# Redesigning a minibinder against PhoU

The target is the phosphate-specific transport system accessory protein PhoU from Pacificimonas.

Target sequence: MSSPPSPPGHTVKSFDDDLRSLRSMIGRMGGLARKQLDDSIEALLTSDEEAADRICAKDKELDEMEMEAEAYAISIIARRAPMAGDLREVIAALKIGSVIERVGDYAKNCARRVSVLAGHVDRGVHPGIAEMARMASSLLDDALTSFAQRDSELAKKVAAGDEAIDDYYESLFQALLAQIAEDPNQTATATHFIFIIKNLERVGDHATNIAEMVHYSATGDHIADRPKGGDATEISLPL

Starting binder: MSEERREELRRILIKLHEEAIEILNQPPGEEVEDKEDALLERMVAALEENAEDPEFRARMVALIYGFLQQILEKRRQ

Backbone model:
């Protein structure tokens, strides 16, 4: 229990400076991952294989930034022995950095499929993929903003916004699978698009994970108004 | 198609179905995401190799659809 307060402005300002530096590192990671995601989808929709190759070639940059942020977070904990709320903020920043690195992986996964899909311009799913990517990128941007501004209300809105992306994703994979069922020659193309929309759905899911971590860091509680999923205890798969 | 081939396709479907159930019973996390991706790639490869058989194609499409749907429902929790 941190009860008496430190002398005003001295110890708290030093931790605040360290945390500000850590959050700045996370913010730079977020900007890079979002740019890589947006660029990978643009490369896909325009069949720009050179752009896709550049995205894939940068696969270590986010990993290195994450390792640097992790080392810095550990240093903060060792030097400051932060108390409950301050510790939650450091842990949240560290976990958010890890999620951002996963978004970078999803961007590279999408970029790797550009060369295989080159020449399939005007497929029926391109407008849907473009729209789904815009929704995922916007939700990710809002999640990162909620972190940067410590905005728990925006974080709650982000957590609630995932359903639109999920509904679109379900509609798209249903359409792609129907194409395979009707025409086996479309199997290879449709499956690459299924993987792309699966990665986009994961971006949306991870945006809500970021928002939950922002809310938890501020309150110590989980977001209560996120809808619970269906009854997953009863798995039913066709045979 | 020969009876041997038909039975082979049935075994492929059953094995992939059993693995899908096993993965869906695991708690969410980064490791299970990788397993989901690996299994989906195997399902797709099996579908690509045998897409000319309408019965196998239809059953594999249904299995992939159900798998993706169950993954999505699990993540909505």
């Amino acid at each position: 229990m941190s009860s008496p307060p430190s002398p005003p402005g001295h110890t708290v300002k030093s931790f605040d400076d360290d945390l500000r530096s850590l959050r700045s590192m996370i913010g730079r990671m977020g900007g890079l991952a979002r740019k890589q995601l947006d660029d990978s989808i643009e490369a896909l929709l325009t069949s720009d294989e050179e752009a896709a190759d550049r995205i894939c070639a940068k696969d270590k940059e986010l990993d290195e930034m994450e390792m640097e942020a992790e080392a810095y977070a550990i240093s903060i904990i060792a030097r400051r022995a932060p108390m409950a709320g301050d510790l939650r903020e450091v842990i949240a920043a560290l976990k958010i950095g890890s999620v951002i690195e996963r978004v970078g992986d999803y961007a590279k996964n999408c970029a790797r499929r550009v060369s295989v899909l080159a020449g399939h311009v005007d497929r029926g799913v391109h407008p849907g993929i473009a729209e789904m990517a815009r929704m995922a990128s916007s939700l990710l941007d809002d999640a990162l903003t909620s972190f940067a501004q410590r905005d728990s209300e925006l974080a709650k809105k982000v957590a609630a916004g995932d359903e639109a992306i999920d509904d679109y994703y379900e509609s798209l994979f249903q359409a792609l699978l129907a194409q395979i069922a009707e025409d086996p020659n479309q199997t290879a193309t449709a499956t690459h698009f299924i993987f792309i929309i699966k990665n986009l759905e994961r971006v949306g899911d991870h945006a809500t994970n970021i928002a939950e971590m922002v809310h938890y860091s501020a309150t110590g509680d989980h977001i209560a108004d996120r809808p619970k999923g269906g009854d997953a205890t009863e798995i039913s798969l066709p045979l | 198609m020969s009876e041997e081939r038909r039975e082979e396709l049935r075994r492929i479907l059953i094995k992939l179905h059993e693995e899908a159930i096993e993965i869906l019973n695991q708690p969410p996390g980064e490791e299970v995401e990788d397993k989901e991706d690996a299994l989906l790639e195997r399902m797709v490869a099996a579908l690509e190799e045998n897409a000319e058989d309408p019965e196998f194609r239809a059953r594999m499409v249904a299995l992939i659809y159900g798998f993706l749907q169950q993954i999505l429902e699990k993540r909505r929790q």

All structures here are modeled, so every effect on binding is a prediction rather than a measurement.

## Round 1: asparagine 25 to arginine, glycine 66 to alanine

The binder's Asn25 rests against target Ile235, while its Gly66 grazes target Leu237 and Pro238. The substitutions are predicted to strengthen binding greatly, making this variant the parent, the design to beat.

Arg25 keeps the old contact, and Ala66 settles against both target residues as the pose shifts. Alanine may help by stabilizing the third helix, though neither edit is tested alone.

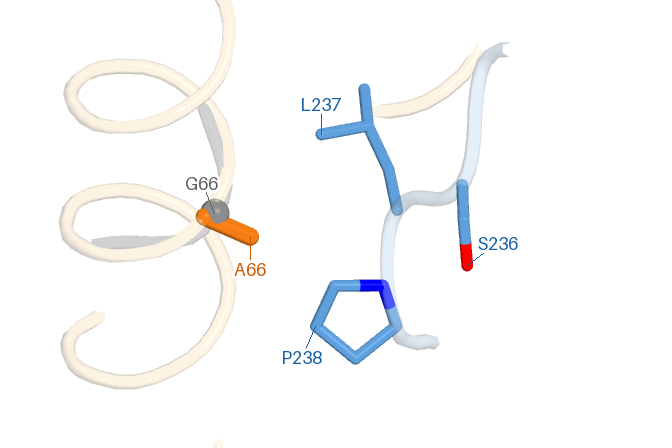
Glycine 66 to alanine near target Leu237 and Pro238, with old side chains gray, new ones orange and target residues blue. Only one of the repeated predictions is pictured each time, with dashes for its possible hydrogen bonds; only those that persist from model to model count as bonds in the text.

## Round 2: histidine 17 to phenylalanine, glutamate 41 to tryptophan, glutamine 77 to leucine

His17 and Gln77 hydrogen-bond to the backbone of the target's tail, and Glu41 pairs with target Arg113. Against the parent, predicted binding is judged far worse.

Trp41 lies against target Arg113 and His192, while Phe17 and Leu77 make little contact. Giving up polar partnerships for so little packing probably hurts.

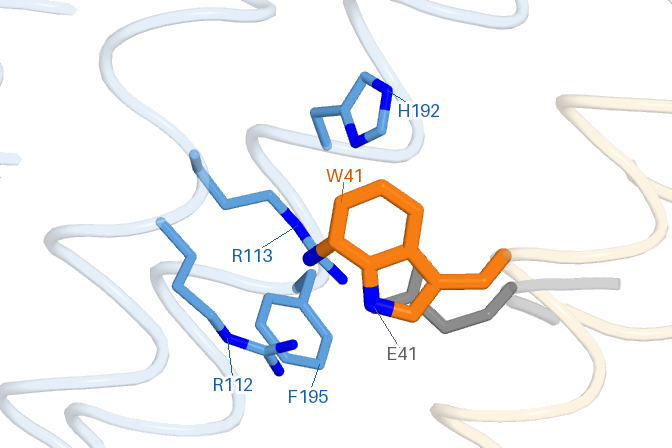
Glutamate 41 to tryptophan, with target Arg113, His192 and Phe195.

## Round 3: histidine 17 to tyrosine, leucine 72 to tyrosine, arginine 76 to asparagine

Besides His17's tail contact, this touches Leu72, which sits on target Phe173 and Gln174, and Arg76, which pairs with target Glu170. The computed verdict is strongly unfavorable.

Tyr17 lies along the tail without the hydrogen bond, Tyr72 moves toward target Tyr169, and neutral Asn76 loses the salt bridge. Any of these could contribute.

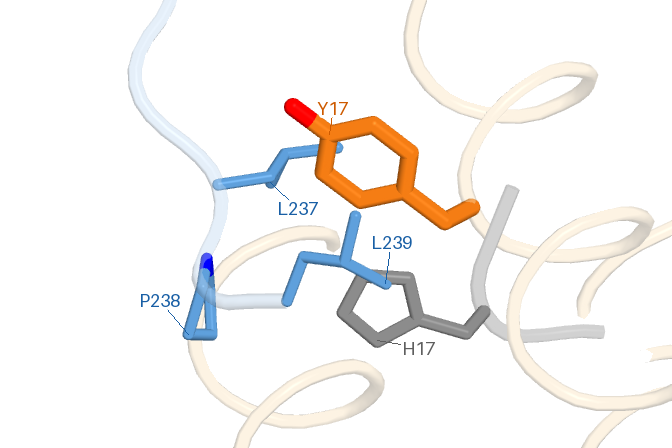
Histidine 17 to tyrosine beside target Leu237, Pro238 and Leu239.

## Round 4: leucine 63 to methionine, tyrosine 65 to phenylalanine, leucine 68 to phenylalanine

Leu63 touches target Leu237, Tyr65 covers target Leu177, Ile180 and Ala181, and Leu68 meets target Phe173, Leu177 and Ile194. With these substitutions, predicted affinity falls sharply.

Met63 keeps its partner, but both phenylalanines touch target Phe173 in a shifted pose. The rings may crowd this hydrophobic patch.

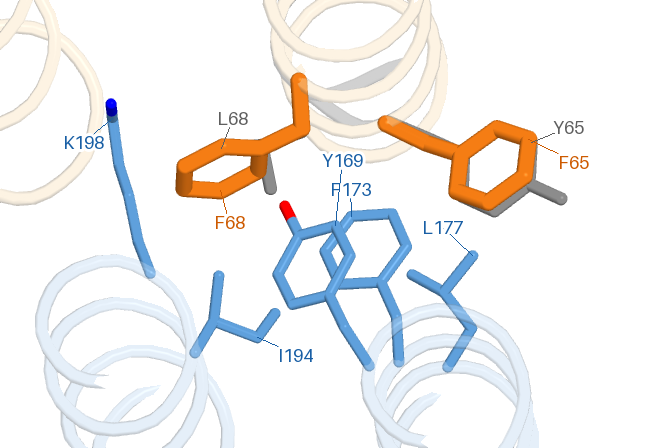
Leucine 68 and tyrosine 65 to phenylalanine around target Phe173, Leu177 and Ile194.

## Round 5: glutamate 33 to methionine

Glu33, on the binder's second helix, forms a salt bridge with target Arg202. The substitution is predicted to weaken binding greatly.

Met33 still touches the arginine but cannot balance its charge. With only one edit involved, this suggests an acid matters here.

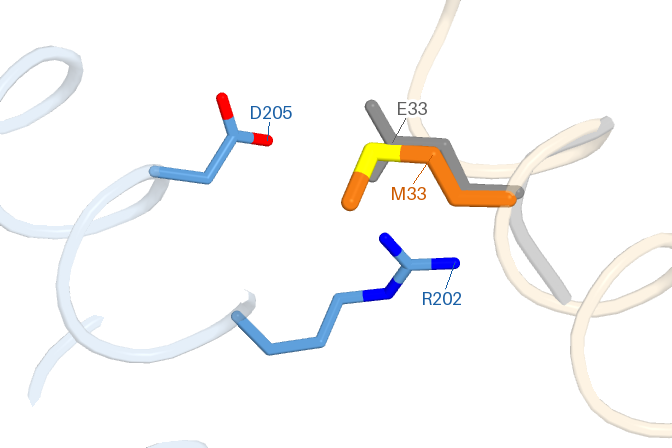
Glutamate 33 to methionine near target Arg202 and Asp205.

## Round 6: leucine 13 to alanine

Leu13, in the first helix, only brushes target Leu239. The variant's modeled binding is judged better, and it becomes the parent.

Ala13 has no lasting target contact. Binder His17 releases the tail, while binder Val44 and Glu48 pick up target His192. The benefit may be indirect, since local contacts don't explain it.

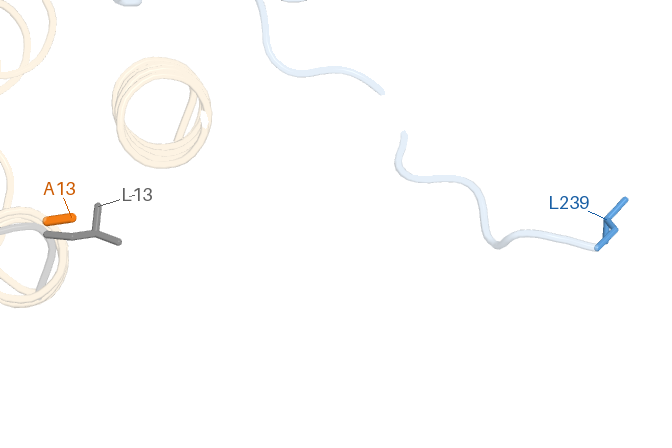
Leucine 13 to alanine, with target Leu239.

## Round 7: glutamate 30 to glutamine, glutamate 48 to asparagine, leucine 68 to alanine

Glu30 pairs with target Arg102, Glu48 hydrogen-bonds to target His192, and Leu68 sits in the hydrophobic patch. The predicted verdict is unfavorable.

The binder docks differently. Gln30 loses the salt bridge, Asn48 bonds to target Ala188 and Thr191 instead, and Ala68 reaches only target Phe173. Thinner packing is one plausible cost.

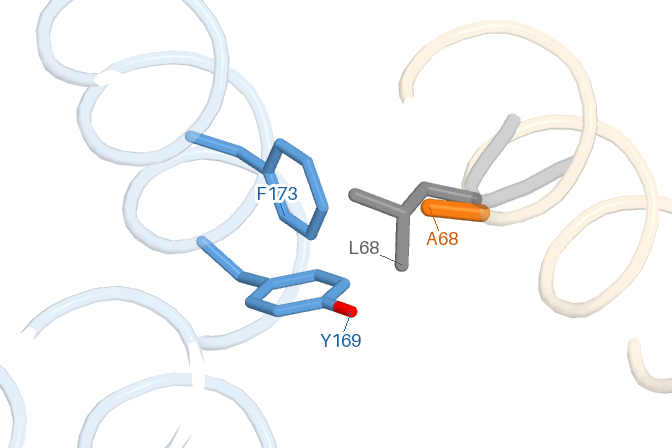
Leucine 68 to alanine near target Tyr169 and Phe173.

## Round 8: glutamate 30 to isoleucine, leucine 40 to isoleucine

Glu30 bridges to target Arg102, and Leu40 leans on target Thr191 and Phe195. With both replaced, predicted affinity roughly holds, and the parent stays.

Ile30 makes little contact, and Ile40 moves to target Lys198. Binder Asp34 now pairs with target Arg102, perhaps covering for the missing glutamate.

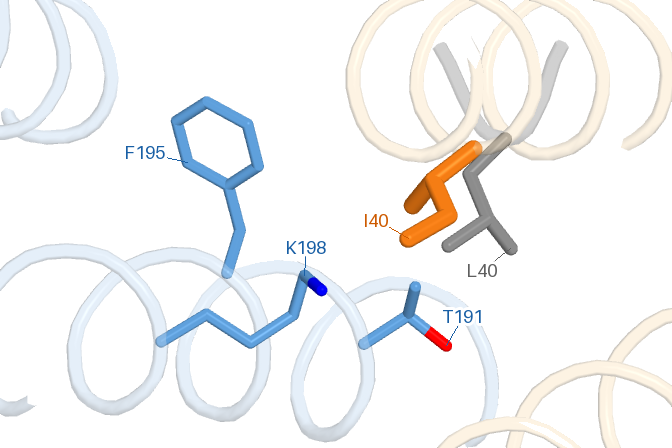
Leucine 40 to isoleucine, with target Thr191, Phe195 and Lys198.

## Round 9: glutamate 36 to leucine, arginine 57 to valine

Glu36 skims target Lys198, and Arg57 skims target Asn185. The substitutions leave predicted binding about unchanged and are not kept.

Although the pose differs, Leu36 has no stable contact and Val57 only grazes target Ile180 and Pro184. Both positions seem peripheral.

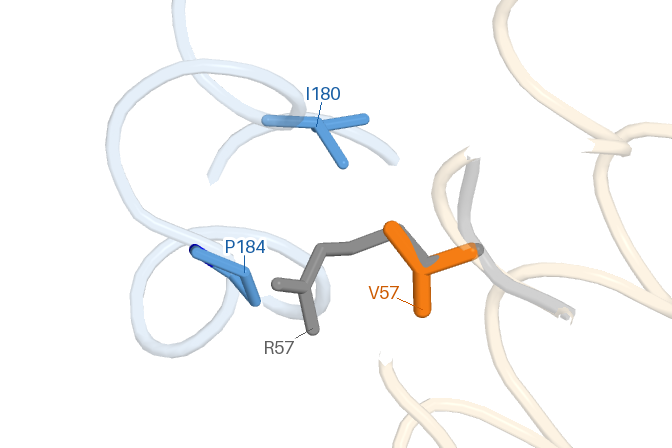
Arginine 57 to valine near target Ile180 and Pro184.

## Round 10: leucine 47 to isoleucine, glutamate 48 to tyrosine, glutamine 69 to phenylalanine

Leu47 touches target Thr187, Glu48 bonds to target His192, and Gln69 rests on target Leu177. This variant's computed binding is judged worse than the parent's.

In a different pose, Ile47 meets target Ile180, Tyr48 gives up target His192 while holding Ala188, and Phe69 faces target Glu170. A nonpolar ring beside that acid may be a poor match.

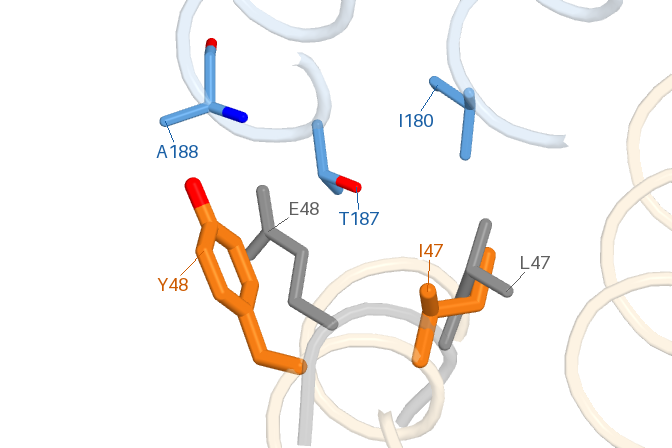
Glutamate 48 to tyrosine and leucine 47 to isoleucine, with target Ile180, Thr187 and Ala188.

## Round 11: valine 44 to glutamine, glutamine 69 to arginine

Val44 nestles against target Ala188, Thr191 and His192, and Gln69 against target Leu177. The predicted verdict is neutral, so the parent stays.

Gln44 hydrogen-bonds to target Arg113 and His192, and Arg69 pairs with target Glu170. However, the pose shifts and binder Glu33 loses its salt bridge, so gains and losses may cancel.

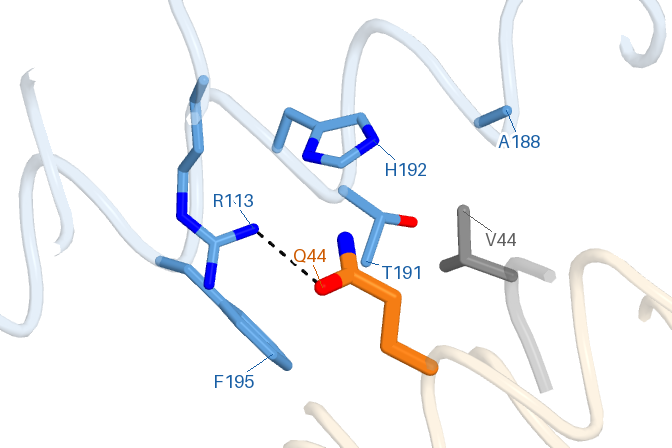
Valine 44 to glutamine among target Arg113, Thr191, His192 and Phe195.

## Round 12: leucine 40 to alanine, glutamate 48 to alanine, leucine 68 to isoleucine

Leu40 covers target Thr191 and Phe195, Glu48 holds target His192, and Leu68 reaches target Phe173, Leu177 and Ile194. With these substitutions, modeled affinity drops steeply.

The binder reorients, both alanines make scant contact, and Ile68 touches only target Tyr169 and Phe173. Loosening several anchors together likely explains the drop.

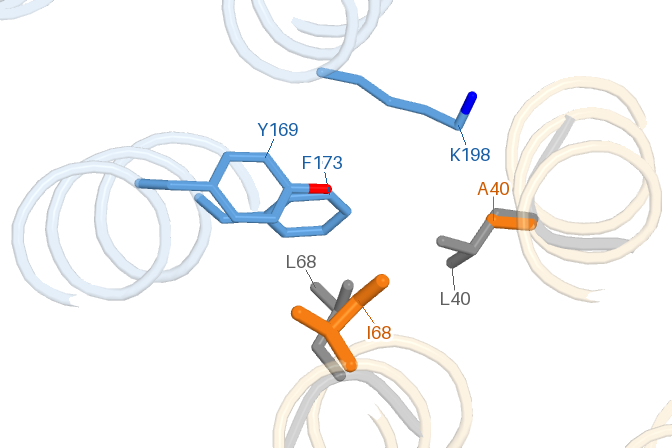
Leucine 68 to isoleucine and leucine 40 to alanine near target Tyr169, Phe173 and Lys198.

## Round 13: aspartate 37 to proline, arginine 57 to histidine

Asp37 pairs with target Lys198 and Arg202, while Arg57 hardly reaches target Asn185. The substitutions are predicted to weaken binding.

His57 remains marginal. Pro37 forfeits both salt bridges and may distort the second helix, making it the likelier cause.

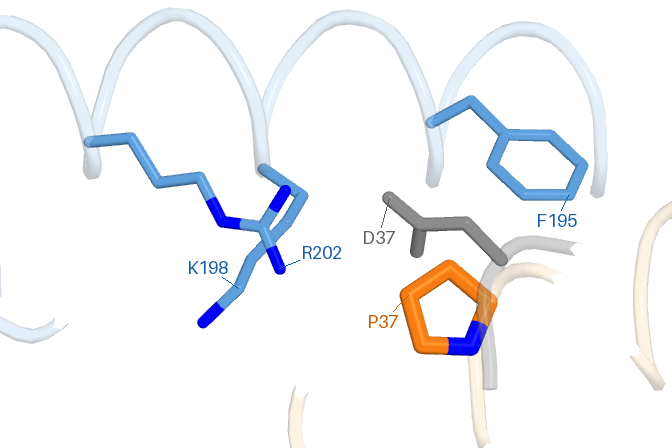
Aspartate 37 to proline, with target Phe195, Lys198 and Arg202.

## Round 14: leucine 47 to phenylalanine, valine 61 to serine, tyrosine 65 to leucine

Leu47 touches target Thr187, Val61 touches target Pro184 and Thr187, and Tyr65 spans target Leu177, Ile180 and Ala181. Predicted binding is judged better, and this variant becomes the parent.

Phe47 extends to target Ala188, Ser61 adds a hydrogen bond to target Thr187, and Leu65 keeps the tyrosine's partners with less bulk. The fit appears closer, but the credit cannot be divided.

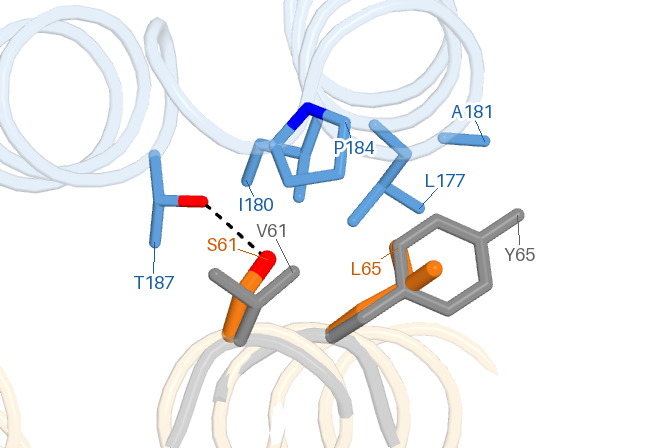
Tyrosine 65 to leucine and valine 61 to serine along target Leu177, Ile180, Pro184 and Thr187.

## Round 15: leucine 68 to arginine, arginine 75 to leucine

Leu68 occupies the hydrophobic patch, and Arg75 pairs with target Asp166 and Glu201. The computed verdict is heavily unfavorable.

The variant cannot be placed reliably, so its contacts are unknown. Putting a charge among nonpolar residues while removing one beside acids probably mismatches both sites.

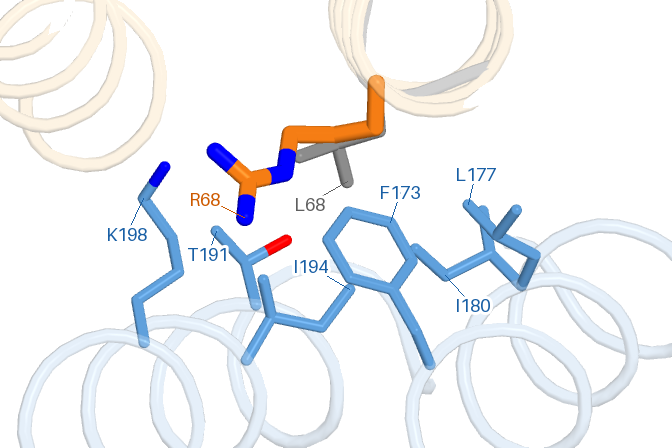
Leucine 68 to arginine, overlaid on the parent's pose near target Phe173, Leu177 and Ile194.

## Round 16: glutamate 30 to aspartate, glutamate 41 to tyrosine, serine 61 to glutamine

Glu30 and Glu41 pair with target Arg102 and Arg113 respectively, and Ser61 bonds to target Thr187. With all three replaced, predicted affinity falls a long way.

Asp30 keeps its salt bridge, Tyr41 loses its own, and Gln61 bonds to target Ile180's backbone instead. As in round 2, a ring at 41 may be a poor trade for the charge.

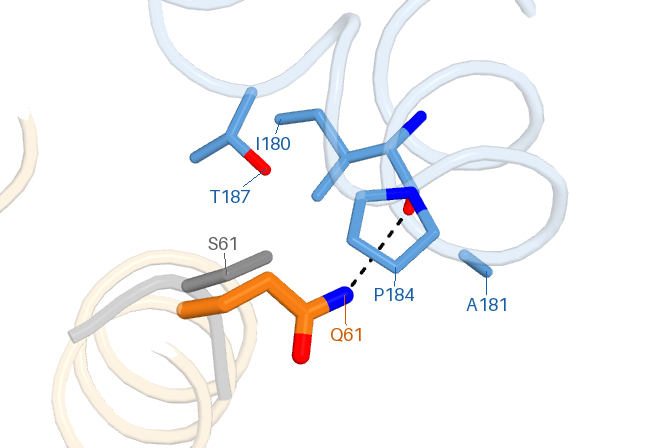
Serine 61 to glutamine, with target Ile180, Pro184 and Thr187.

## The resulting design

The best design comes from round 14 and carries Ala13, Arg25, Phe47, Ser61, Leu65 and Ala66. It is predicted to bind far better than the start, through a confidently modeled interface.

Final binder: MSEERREELRRIAIKLHEEAIEILRQPPGEEVEDKEDALLERMVAAFEENAEDPEFRARMSALILAFLQQILEKRRQ

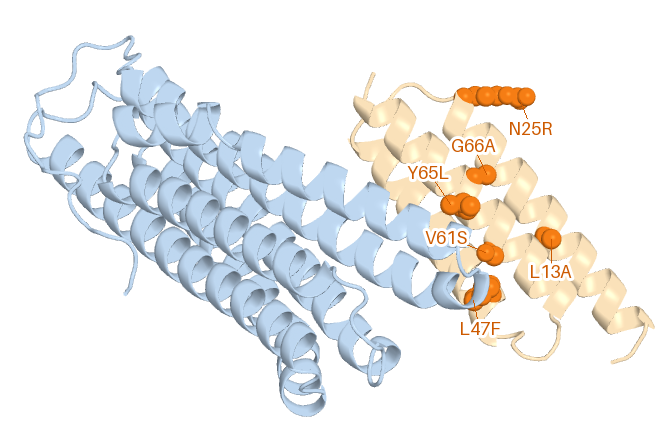
The final complex, with the target pale blue, the binder pale orange and substituted side chains as orange spheres.

## What PhoU wants from a binder

The predictions favor an interface carried by the binder's second and third helices. Leucines at 65, 68 and 72 cover the target patch around Phe173 and Leu177, with Leu40 and Val44 against target Thr191. Phe47 and a small, polar Ser61 suit target Thr187.

Around this core, the predictions favor complementary charges. Binder acids at 33, 37 and 41 face target Arg202, Lys198 and Arg113, and binder Glu48 bonds to target His192. Arginines at 75 and 76 meet target Asp166, Glu201 and Glu170. Positions 30, 36 and 57 look more forgiving.

The clearest thing to avoid is trading the acid at 33 for a nonpolar side chain. Proline at 37, rings at 41 and replacements for Glu48 or Leu68 also look risky, although each is tested only alongside other substitutions.